Mutating an antibody Fv against a fungal single-stranded DNA-binding protein

The target is a single-stranded DNA-binding protein from leotiomyceta: MTTMMRPMFRRAFSTTPRPNLARMQVIGRLGAEPELVATSTGKELVRYVVASSYGPSDDRKTSWFRVASFAEGGARDFLLSLQKGTLIHLDADARMSSYDDAEGQKKSNLSLVQRSIEILARPKGASAESEDAVPEKAGASA

The starting binder is an antibody Fv: VH: QVQLVQSGAEVKKPGASVKVSCKAFGYTFTKYFIHWVRQAPGQGLEWVGWILPKNGLANYAQKFQGRVTMTRDTSISTAYMELSRLRSDDTAVYYCARTIRGSFGLGIWGQGTMVTVSS VL: DIQMTQSPSSVSASVGDRVTIACRASESIDNYLNWYQQRPGKAPQLLIYAASNLASGVPSRFSGSGSGTDFTLTINSLQPEDFATYYCQQYYSDPYTFGGGTKLEIK

Co-folded model of the target and the binder:
Amino acid sequence: MTTMMRPMFRRAFSTTPRPNLARMQVIGRLGAEPELVATSTGKELVRYVVASSYGPSDDRKTSWFRVASFAEGGARDFLLSLQKGTLIHLDADARMSSYDDAEGQKKSNLSLVQRSIEILARPKGASAESEDAVPEKAGASA
Amino acid sequence: QVQLVQSGAEVKKPGASVKVSCKAFGYTFTKYFIHWVRQAPGQGLEWVGWILPKNGLANYAQKFQGRVTMTRDTSISTAYMELSRLRSDDTAVYYCARTIRGSFGLGIWGQGTMVTVSS
Amino acid sequence: DIQMTQSPSSVSASVGDRVTIACRASESIDNYLNWYQQRPGKAPQLLIYAASNLASGVPSRFSGSGSGTDFTLTINSLQPEDFATYYCQQYYSDPYTFGGGTKLEIK
């Protein structure tokens, strides 16, 4: 009999219930430039919307997915640099929540929290040109 | 043509507050983060925080939490940094700087504002 | 906080020399690293962003390399105007910490 059945630190989690999981993957295009916003608690996040179209060419329909990202630093900067129409692959945690609309009716809302994002294609006619230039070479200024 | 122009030098006593301004020219003020960076005499650069002028969101280095407030007035394209409960080791040149597009490299810098804290 | 360690703290060199300055992060920062040059009495100026991209107007004798934790700024064929202090800065996560600086002096 091998004694390797006992984990060192722990208590093996093999007897614990598996955690719940709700994940979603979406391939779609950004509906607008992502925005940096604050929550009611003052935490910042990047918010964006992904449009995913389906159906026959003469009856196209579009699903709109609201996404929040808690990316920091350079990853946040990357998201904020993306343009409307960018084709992406999103992997997200999915959540359904309830709220009352203006008439008091119960409504449901799907929200996604980004786990990862990959750029598949830039929008047609996109330019890498910056409207601002970094000043002259290091140690020189015009 | 793109530039950041800061307010003039300040001399303060310990316990006071200072508010440094940073006026932007030649670009759309709301499109870019403004960072604040300080440099004590003879020392290196120290990051203080950033503000996004579009919505006023700011984030500060933990060292300055509770003592620094960054604000802006978009009608005059001006960012502000206020540092309270000043100490002698807050003596430094304070710079505002703007990011370049598509990156958080600080490509446009103000001229710096010397803040001297002495009794 | 991510600590940035520059080495050497100072270096003496002659015009025409090749100089290499190192910057090490306390944890991986991918390629989210900037390099700045600061001449005495002046504000810093951006040289390199995203580890290896030359900022607009920066001479081609400057180059950056590295990813993860180890980064290098290289200056080929030093010019008189290159004698300054150089700083790295990570922008992987807040706070956006700087290295301690490397002073490049004329020999």

The site takes in a strand (target Leu36, Val37 and Ala38, with Glu44 nearby), a loop running into a helix (target Glu72 to Leu80), and an acidic stretch around target Asp132. At the start, CDR-H2 lies against the strand, VL meets the beginning of the helix, and CDR-H3 reaches both the helix and the acidic stretch. Binder residues are marked VH or VL and numbered sequentially along each chain, not by an antibody scheme.

All structures and outcomes here are computed, and none is measured. Each round is compared with the baseline, meaning the best design up to that point.

Round 1. The mutation is VL Y32H, in CDR-L1, where the tyrosine rests against target Gly74. The result is a predicted loss, so the starting design remains the baseline. The variant cannot be placed reliably on the target, which leaves its contacts unknown. Glycine exposes backbone that a ring can cover, and the smaller, more polar histidine may cover it less well.

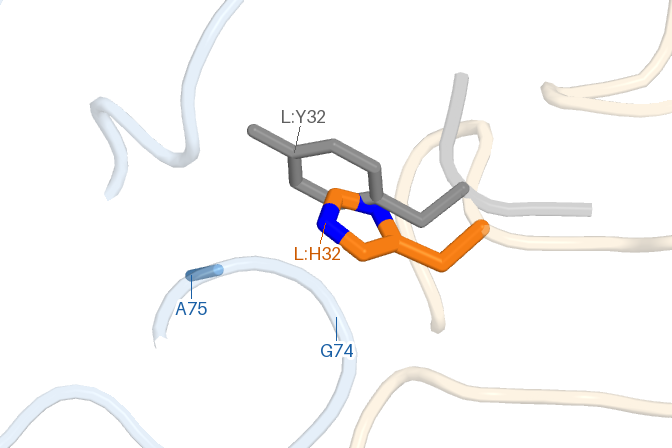
VL Y32H beside target Gly74 and Ala75, with the old side chain gray, the new one orange and target residues blue. The close-ups each come from a single predicted structure, whose polar contacts are dashed; the text goes by what most predictions agree on, which may be fewer bonds.

Round 2. VH L52I changes a CDR-H2 leucine that touches target Leu36. It comes out far behind in the prediction and is dropped, with no trustworthy model of the complex. The two side chains are equal in size and similarly hydrophobic, so shape is the likely issue: isoleucine branches right next to the backbone and may fit this spot poorly.

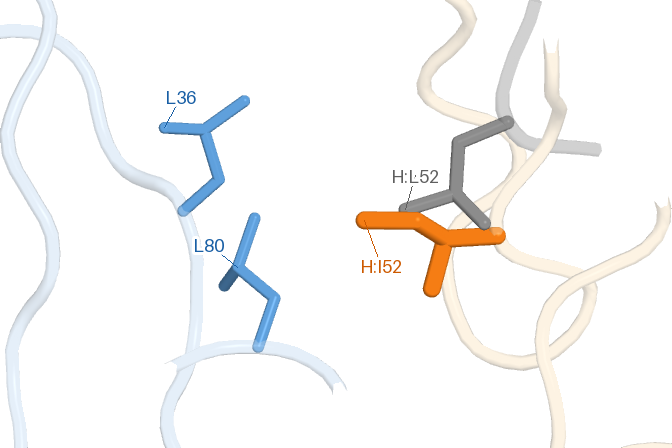
VH L52I with target Leu36 and Leu80.

Round 3. In CDR-H3, VH T99H replaces a threonine that only grazes target Asp132. This is computed to be strongly unfavorable, and the baseline stands. The variant's binding geometry is uncertain. So faint an original contact hardly explains the loss, though a bulky ring near the base of the loop could disturb its conformation.

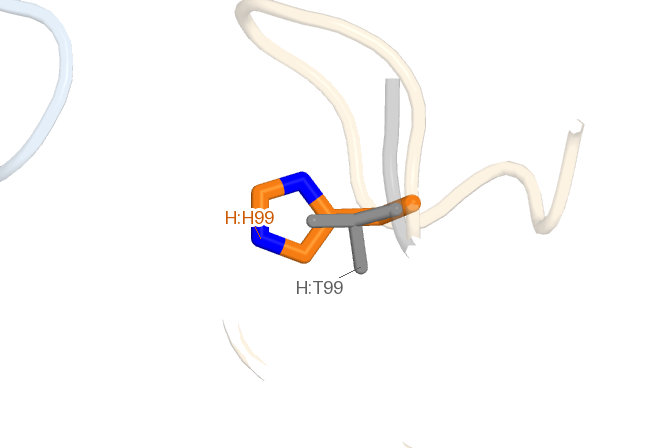
VH T99H laid onto the baseline's pose, with no target residue near enough to draw.

Round 4. VH L57W and VL Y92N go in together. VH Leu57 lies against target Leu36 and Val37, while VL Tyr92 brushes target Glu72, Gly73 and Gly74. The pair gives a large predicted loss and is discarded. No dependable structure emerges. Tryptophan might crowd the strand, or asparagine might support CDR-L3 less well, but the effects cannot be separated.

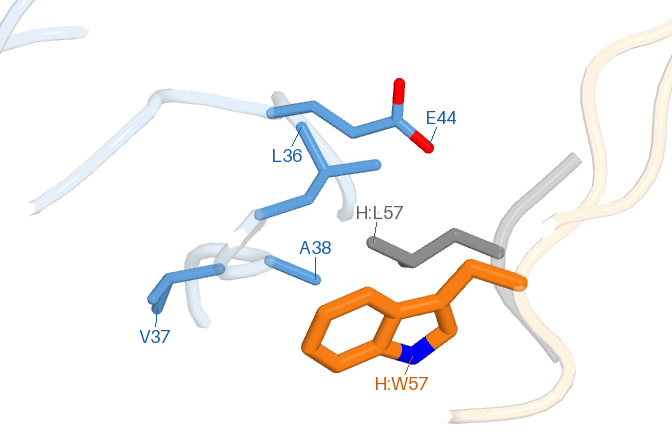
VH L57W with target Leu36, Val37, Ala38 and Glu44.

Round 5. VL Y32F removes just the hydroxyl from the ring that covers target Gly74. The prediction puts it far behind, and tyrosine stays. Again the complex is too uncertain to read. Since phenylalanine keeps the ring, ring size alone cannot be what matters. A polar group may help, which would fit histidine's milder loss, although the baseline shows no hydrogen bond from this hydroxyl to the target.

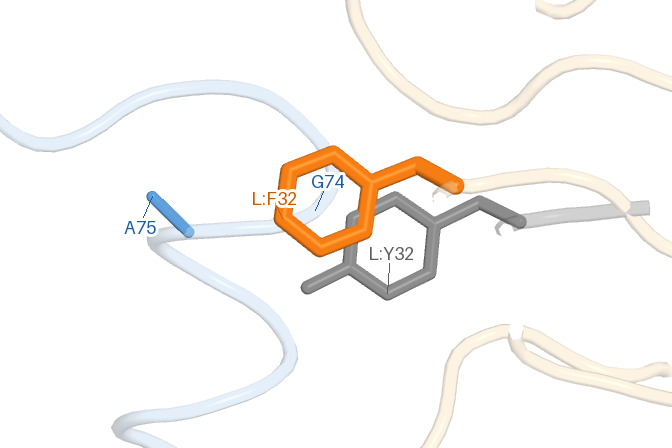
VL Y32F with target Gly74 and Ala75.

Round 6. VH L52Y puts an aromatic ring in place of the leucine touching target Leu36. It brings a predicted gain and becomes the baseline. VH Tyr52 keeps that contact and also reaches target Leu80, while VH Phe33 picks up target Arg76. The longer, flatter side chain probably spans the hydrophobic surface between strand and helix better than leucine or isoleucine can.

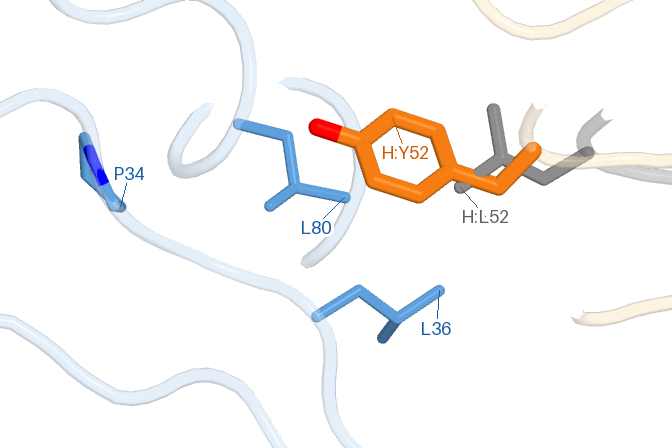
VH L52Y with target Pro34, Leu36 and Leu80.

Round 7. This round combines VH N55Y and VH R101G. VH Asn55 hydrogen-bonds to the backbone of target Leu36. VH Arg101 forms a salt bridge with target Glu129, hydrogen-bonds through its backbone to target Asp132, and lies against that residue and target Val134. Together the mutations are computed to be highly unfavorable, and neither is kept. The new contacts are unresolved. Losing the asparagine's hydrogen bond or loosening CDR-H3 with glycine could each contribute.

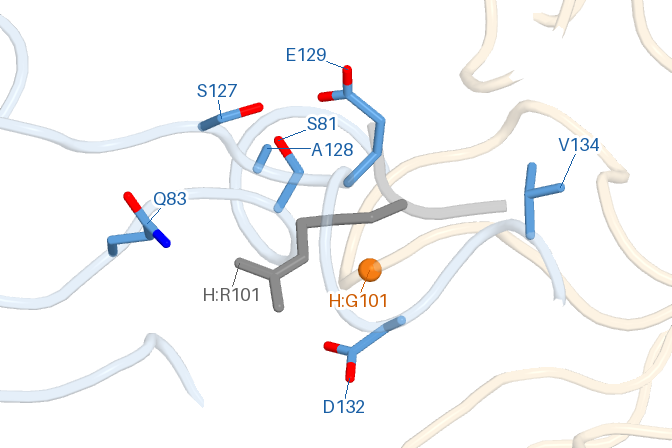
VH R101G with target Ser81, Gln83, Ser127, Ala128, Glu129, Asp132 and Val134.

Round 8. VH L57R is paired with VL D30L. In this baseline VH Leu57 contacts target Leu36 and Ala38, and VL Asp30 has no consistent partner on the target. A large predicted loss follows, leaving the baseline unchanged. The variant has no well-defined placement. A charge against the nonpolar side chains of the strand is a plausible cost, but the VL mutation may matter too.

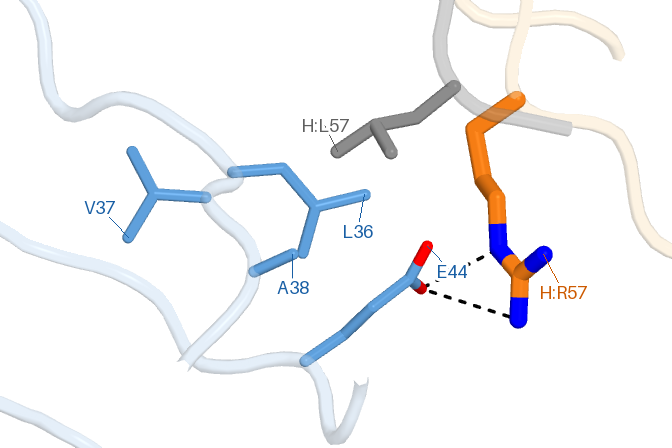
VH L57R with target Leu36, Val37, Ala38 and Glu44.

Round 9. VL D94T neutralizes a CDR-L3 aspartate that makes a salt bridge with target Arg76 and sits near the like-charged target Glu44. The variant comes out far behind in the prediction and is set aside. Its contacts cannot be assigned, but threonine cannot form a salt bridge. That pairing seems to be worth more than any relief from repulsion.

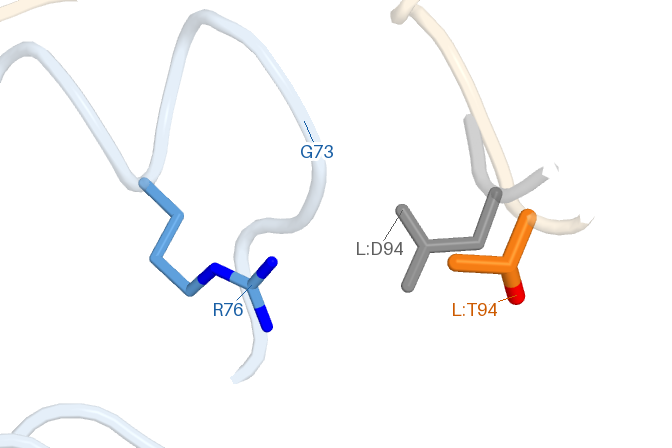
VL D94T with target Gly73 and Arg76.

Round 10. The mutations are VH R101N and VL A50E. The arginine engages target Glu129, Asp132 and Val134, whereas the CDR-L2 alanine makes no lasting target contact. The combination is computed to be very unfavorable and is not carried forward. There is no reliable complex to inspect. Both changes make the binder more negative, which may suit this acidic site poorly, but neither can be singled out.

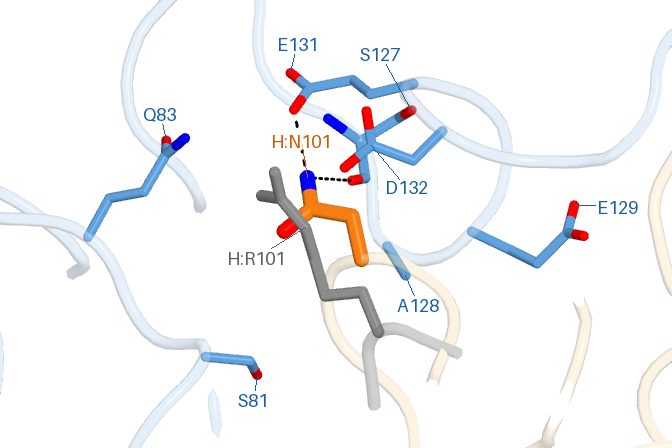
VH R101N with target Ser81, Gln83, Ser127, Ala128, Glu129, Glu131 and Asp132.

Round 11. VL Y32L comes with VL S93V. The tyrosine now covers target Gly74 and Ala75, and the serine lightly touches target Glu72 and Gly73. The predicted loss is large, so both residues stay. How the variant sits is unclear. The result agrees with the earlier losses on replacing VL Tyr32, although the valine could share the blame.

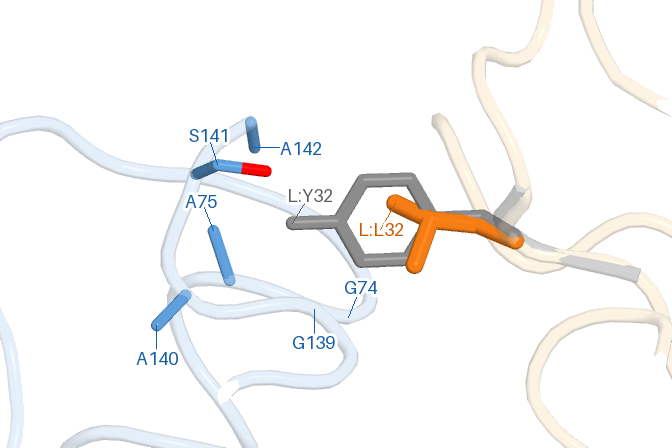
VL Y32L laid onto the baseline's pose, with target Gly74, Ala75, Gly139, Ala140, Ser141 and Ala142.

Round 12. VH T99P replaces a CDR-H3 threonine that has no persistent target contact in this baseline. It comes out ahead in the prediction and is carried forward alongside VH Tyr52. Proline makes no persistent contact either, the binder shifts on the target, and VL Tyr32 loses touch with target Ala75. The contacts do not explain the gain. A compact proline may hold the loop in a useful shape where the bulkier histidine disrupts it.

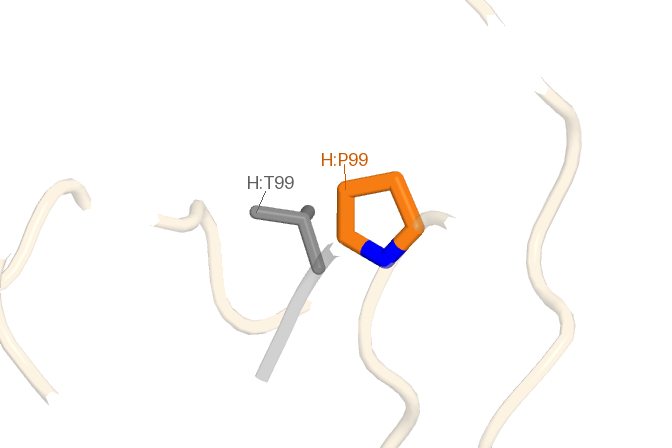
VH T99P, with no target residue near enough to draw.

Round 13. Both VH Y52W and VH L57I fall in CDR-H2. At this point VH Tyr52 contacts only target Leu36, and VH Leu57 runs along target Leu36, Val37 and Ala38. The pair is computed to be favorable and forms the new baseline. With some repositioning of the binder, VH Trp52 touches both target Leu36 and Leu80, and VH Ile57 keeps the leucine's partners. Renewed bridging of strand and helix is a reasonable explanation, but the gain belongs to the pair, since neither mutation is tested alone.

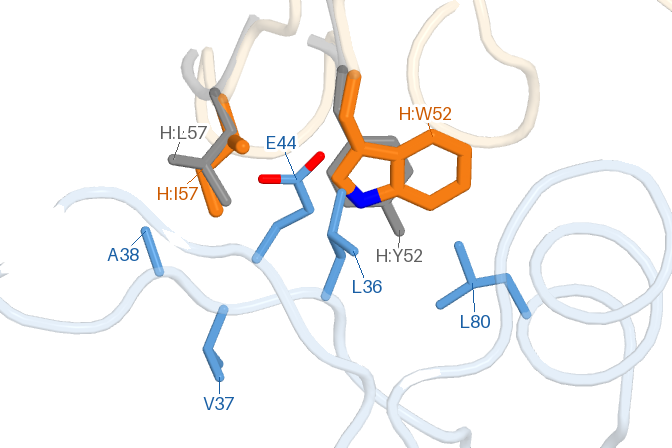
VH Y52W and VH L57I with target Leu36, Val37, Ala38, Glu44 and Leu80.

Round 14. VL Y96W enlarges a CDR-L3 ring that sits against target Gly73. The outcome is a predicted loss, and tyrosine is retained. Tryptophan only skims target Gly73, Arg76 and Asp77, and VL Asp94 is no longer close to target Glu44. The larger ring probably cannot settle as snugly at the start of the helix, and easing that repulsion does not appear to compensate.

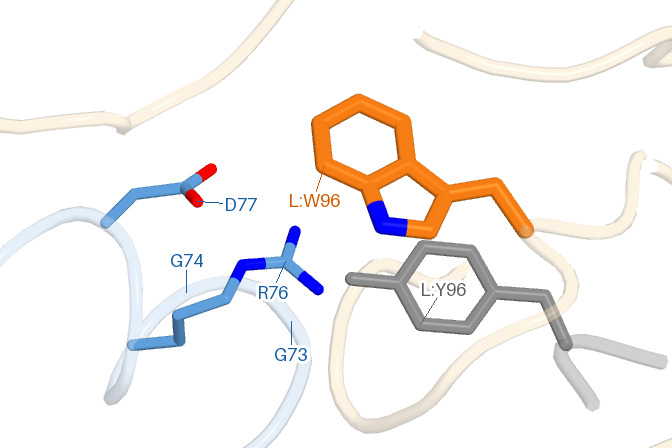
VL Y96W with target Gly73, Gly74, Arg76 and Asp77.

Round 15. VL D94R reverses the charge of the aspartate that pairs with target Arg76 near target Glu44. It falls far behind in the prediction and is rejected. The binder moves and the relationships swap, with VL Arg94 forming a salt bridge to target Glu44 while lying near the positive target Arg76. Taken with the threonine result, this suggests that pairing with target Arg76 matters specifically, and that another salt bridge is no substitute.

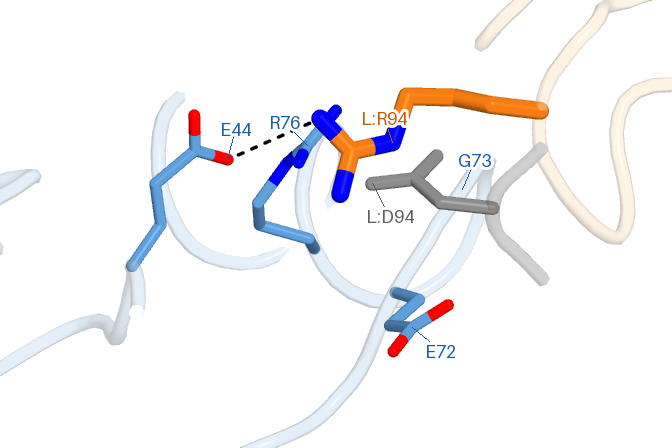
VL D94R with target Glu44, Glu72, Gly73 and Arg76.

Round 16. VH R101T replaces an arginine that now rests against target Asp132 and hydrogen-bonds to it through its own backbone. The prediction is essentially level, so the baseline keeps arginine. Threonine preserves the backbone bond and adds a side-chain hydrogen bond to the same aspartate. As the binder resettles, VH Val2 meets target Ala133, VH Ile57 meets target Glu44, and VH Ser103 hydrogen-bonds to the backbone of target Asp77. The positive charge seems dispensable in this baseline, and extra contacts need not add up to a gain.

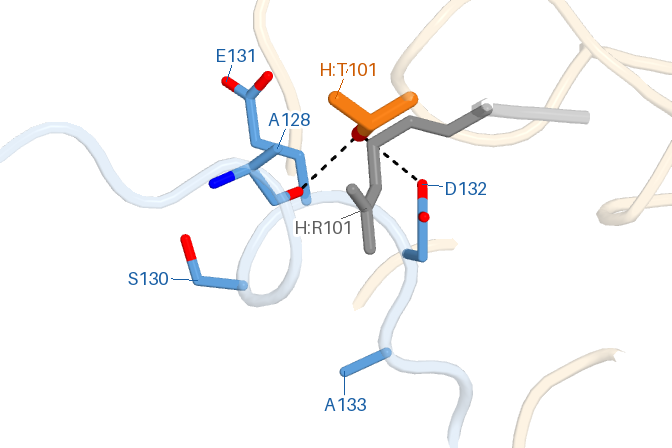
VH R101T with target Ala128, Ser130, Glu131, Asp132 and Ala133.

Round 17. VH Y32H alters the CDR-H1 tyrosine that hydrogen-bonds to target Glu131. It is computed to be about neutral, and the baseline is unchanged. The binder's position shifts, and histidine holds no regular contact with the target. The lost bond may be worth little because water can readily replace it on a loop.

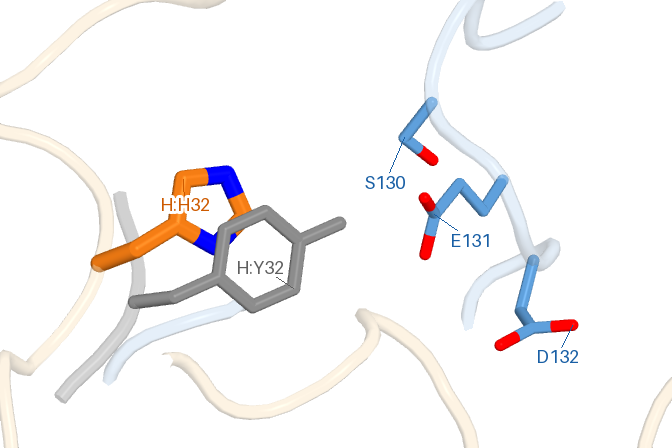
VH Y32H with target Ser130, Glu131 and Asp132.

The best design overall is the one from round 13: VH: QVQLVQSGAEVKKPGASVKVSCKAFGYTFTKYFIHWVRQAPGQGLEWVGWIWPKNGIANYAQKFQGRVTMTRDTSISTAYMELSRLRSDDTAVYYCARPIRGSFGLGIWGQGTMVTVSS VL: DIQMTQSPSSVSASVGDRVTIACRASESIDNYLNWYQQRPGKAPQLLIYAASNLASGVPSRFSGSGSGTDFTLTINSLQPEDFATYYCQQYYSDPYTFGGGTKLEIK

It carries VH L52W, L57I and T99P relative to the start, with VL unchanged. It comes out far ahead of the starting design in the prediction, and its interface is modelled with confidence.

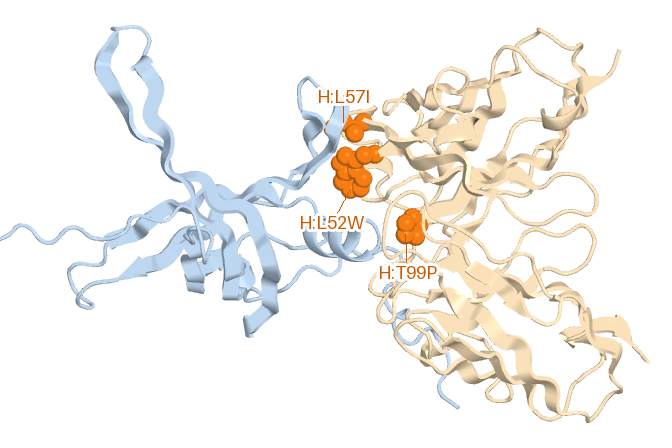
The whole final complex, with the target pale blue, the binder pale orange and the side chains that differ from the start as orange spheres.

On this target, the predictions favor hydrophobic coverage of the surface between strand and helix. That means a large aromatic at VH 52 spanning target Leu36 and Leu80, and a branched aliphatic at VH 57 along target Leu36 to Ala38. VH Phe33, Trp50 and Phe104 add packing, and VH Asn55 bonds to the strand's backbone, though none of these is tested alone. Proline is favored at VH 99, probably for loop shape.

At the start of the helix, the predictions favor tyrosines at VL 32 and VL 96 against target Gly74 and Gly73, beside the backbone hydrogen bond from VL Tyr91, and an aspartate at VL 94 facing target Arg76. The acidic stretch looks more tolerant: with VH Arg98, the salt-bridge partner of target Asp132, left in place, either threonine at VH 101 or histidine at VH 32 makes little computed difference.

The changes predicted to hurt are neutralizing or reversing VL Asp94, replacing VL Tyr32 even with phenylalanine, enlarging VL Tyr96, and placing isoleucine at VH 52 or histidine at VH 99. Tryptophan and arginine at VH 57 also deserve caution, although each appears only alongside a second mutation.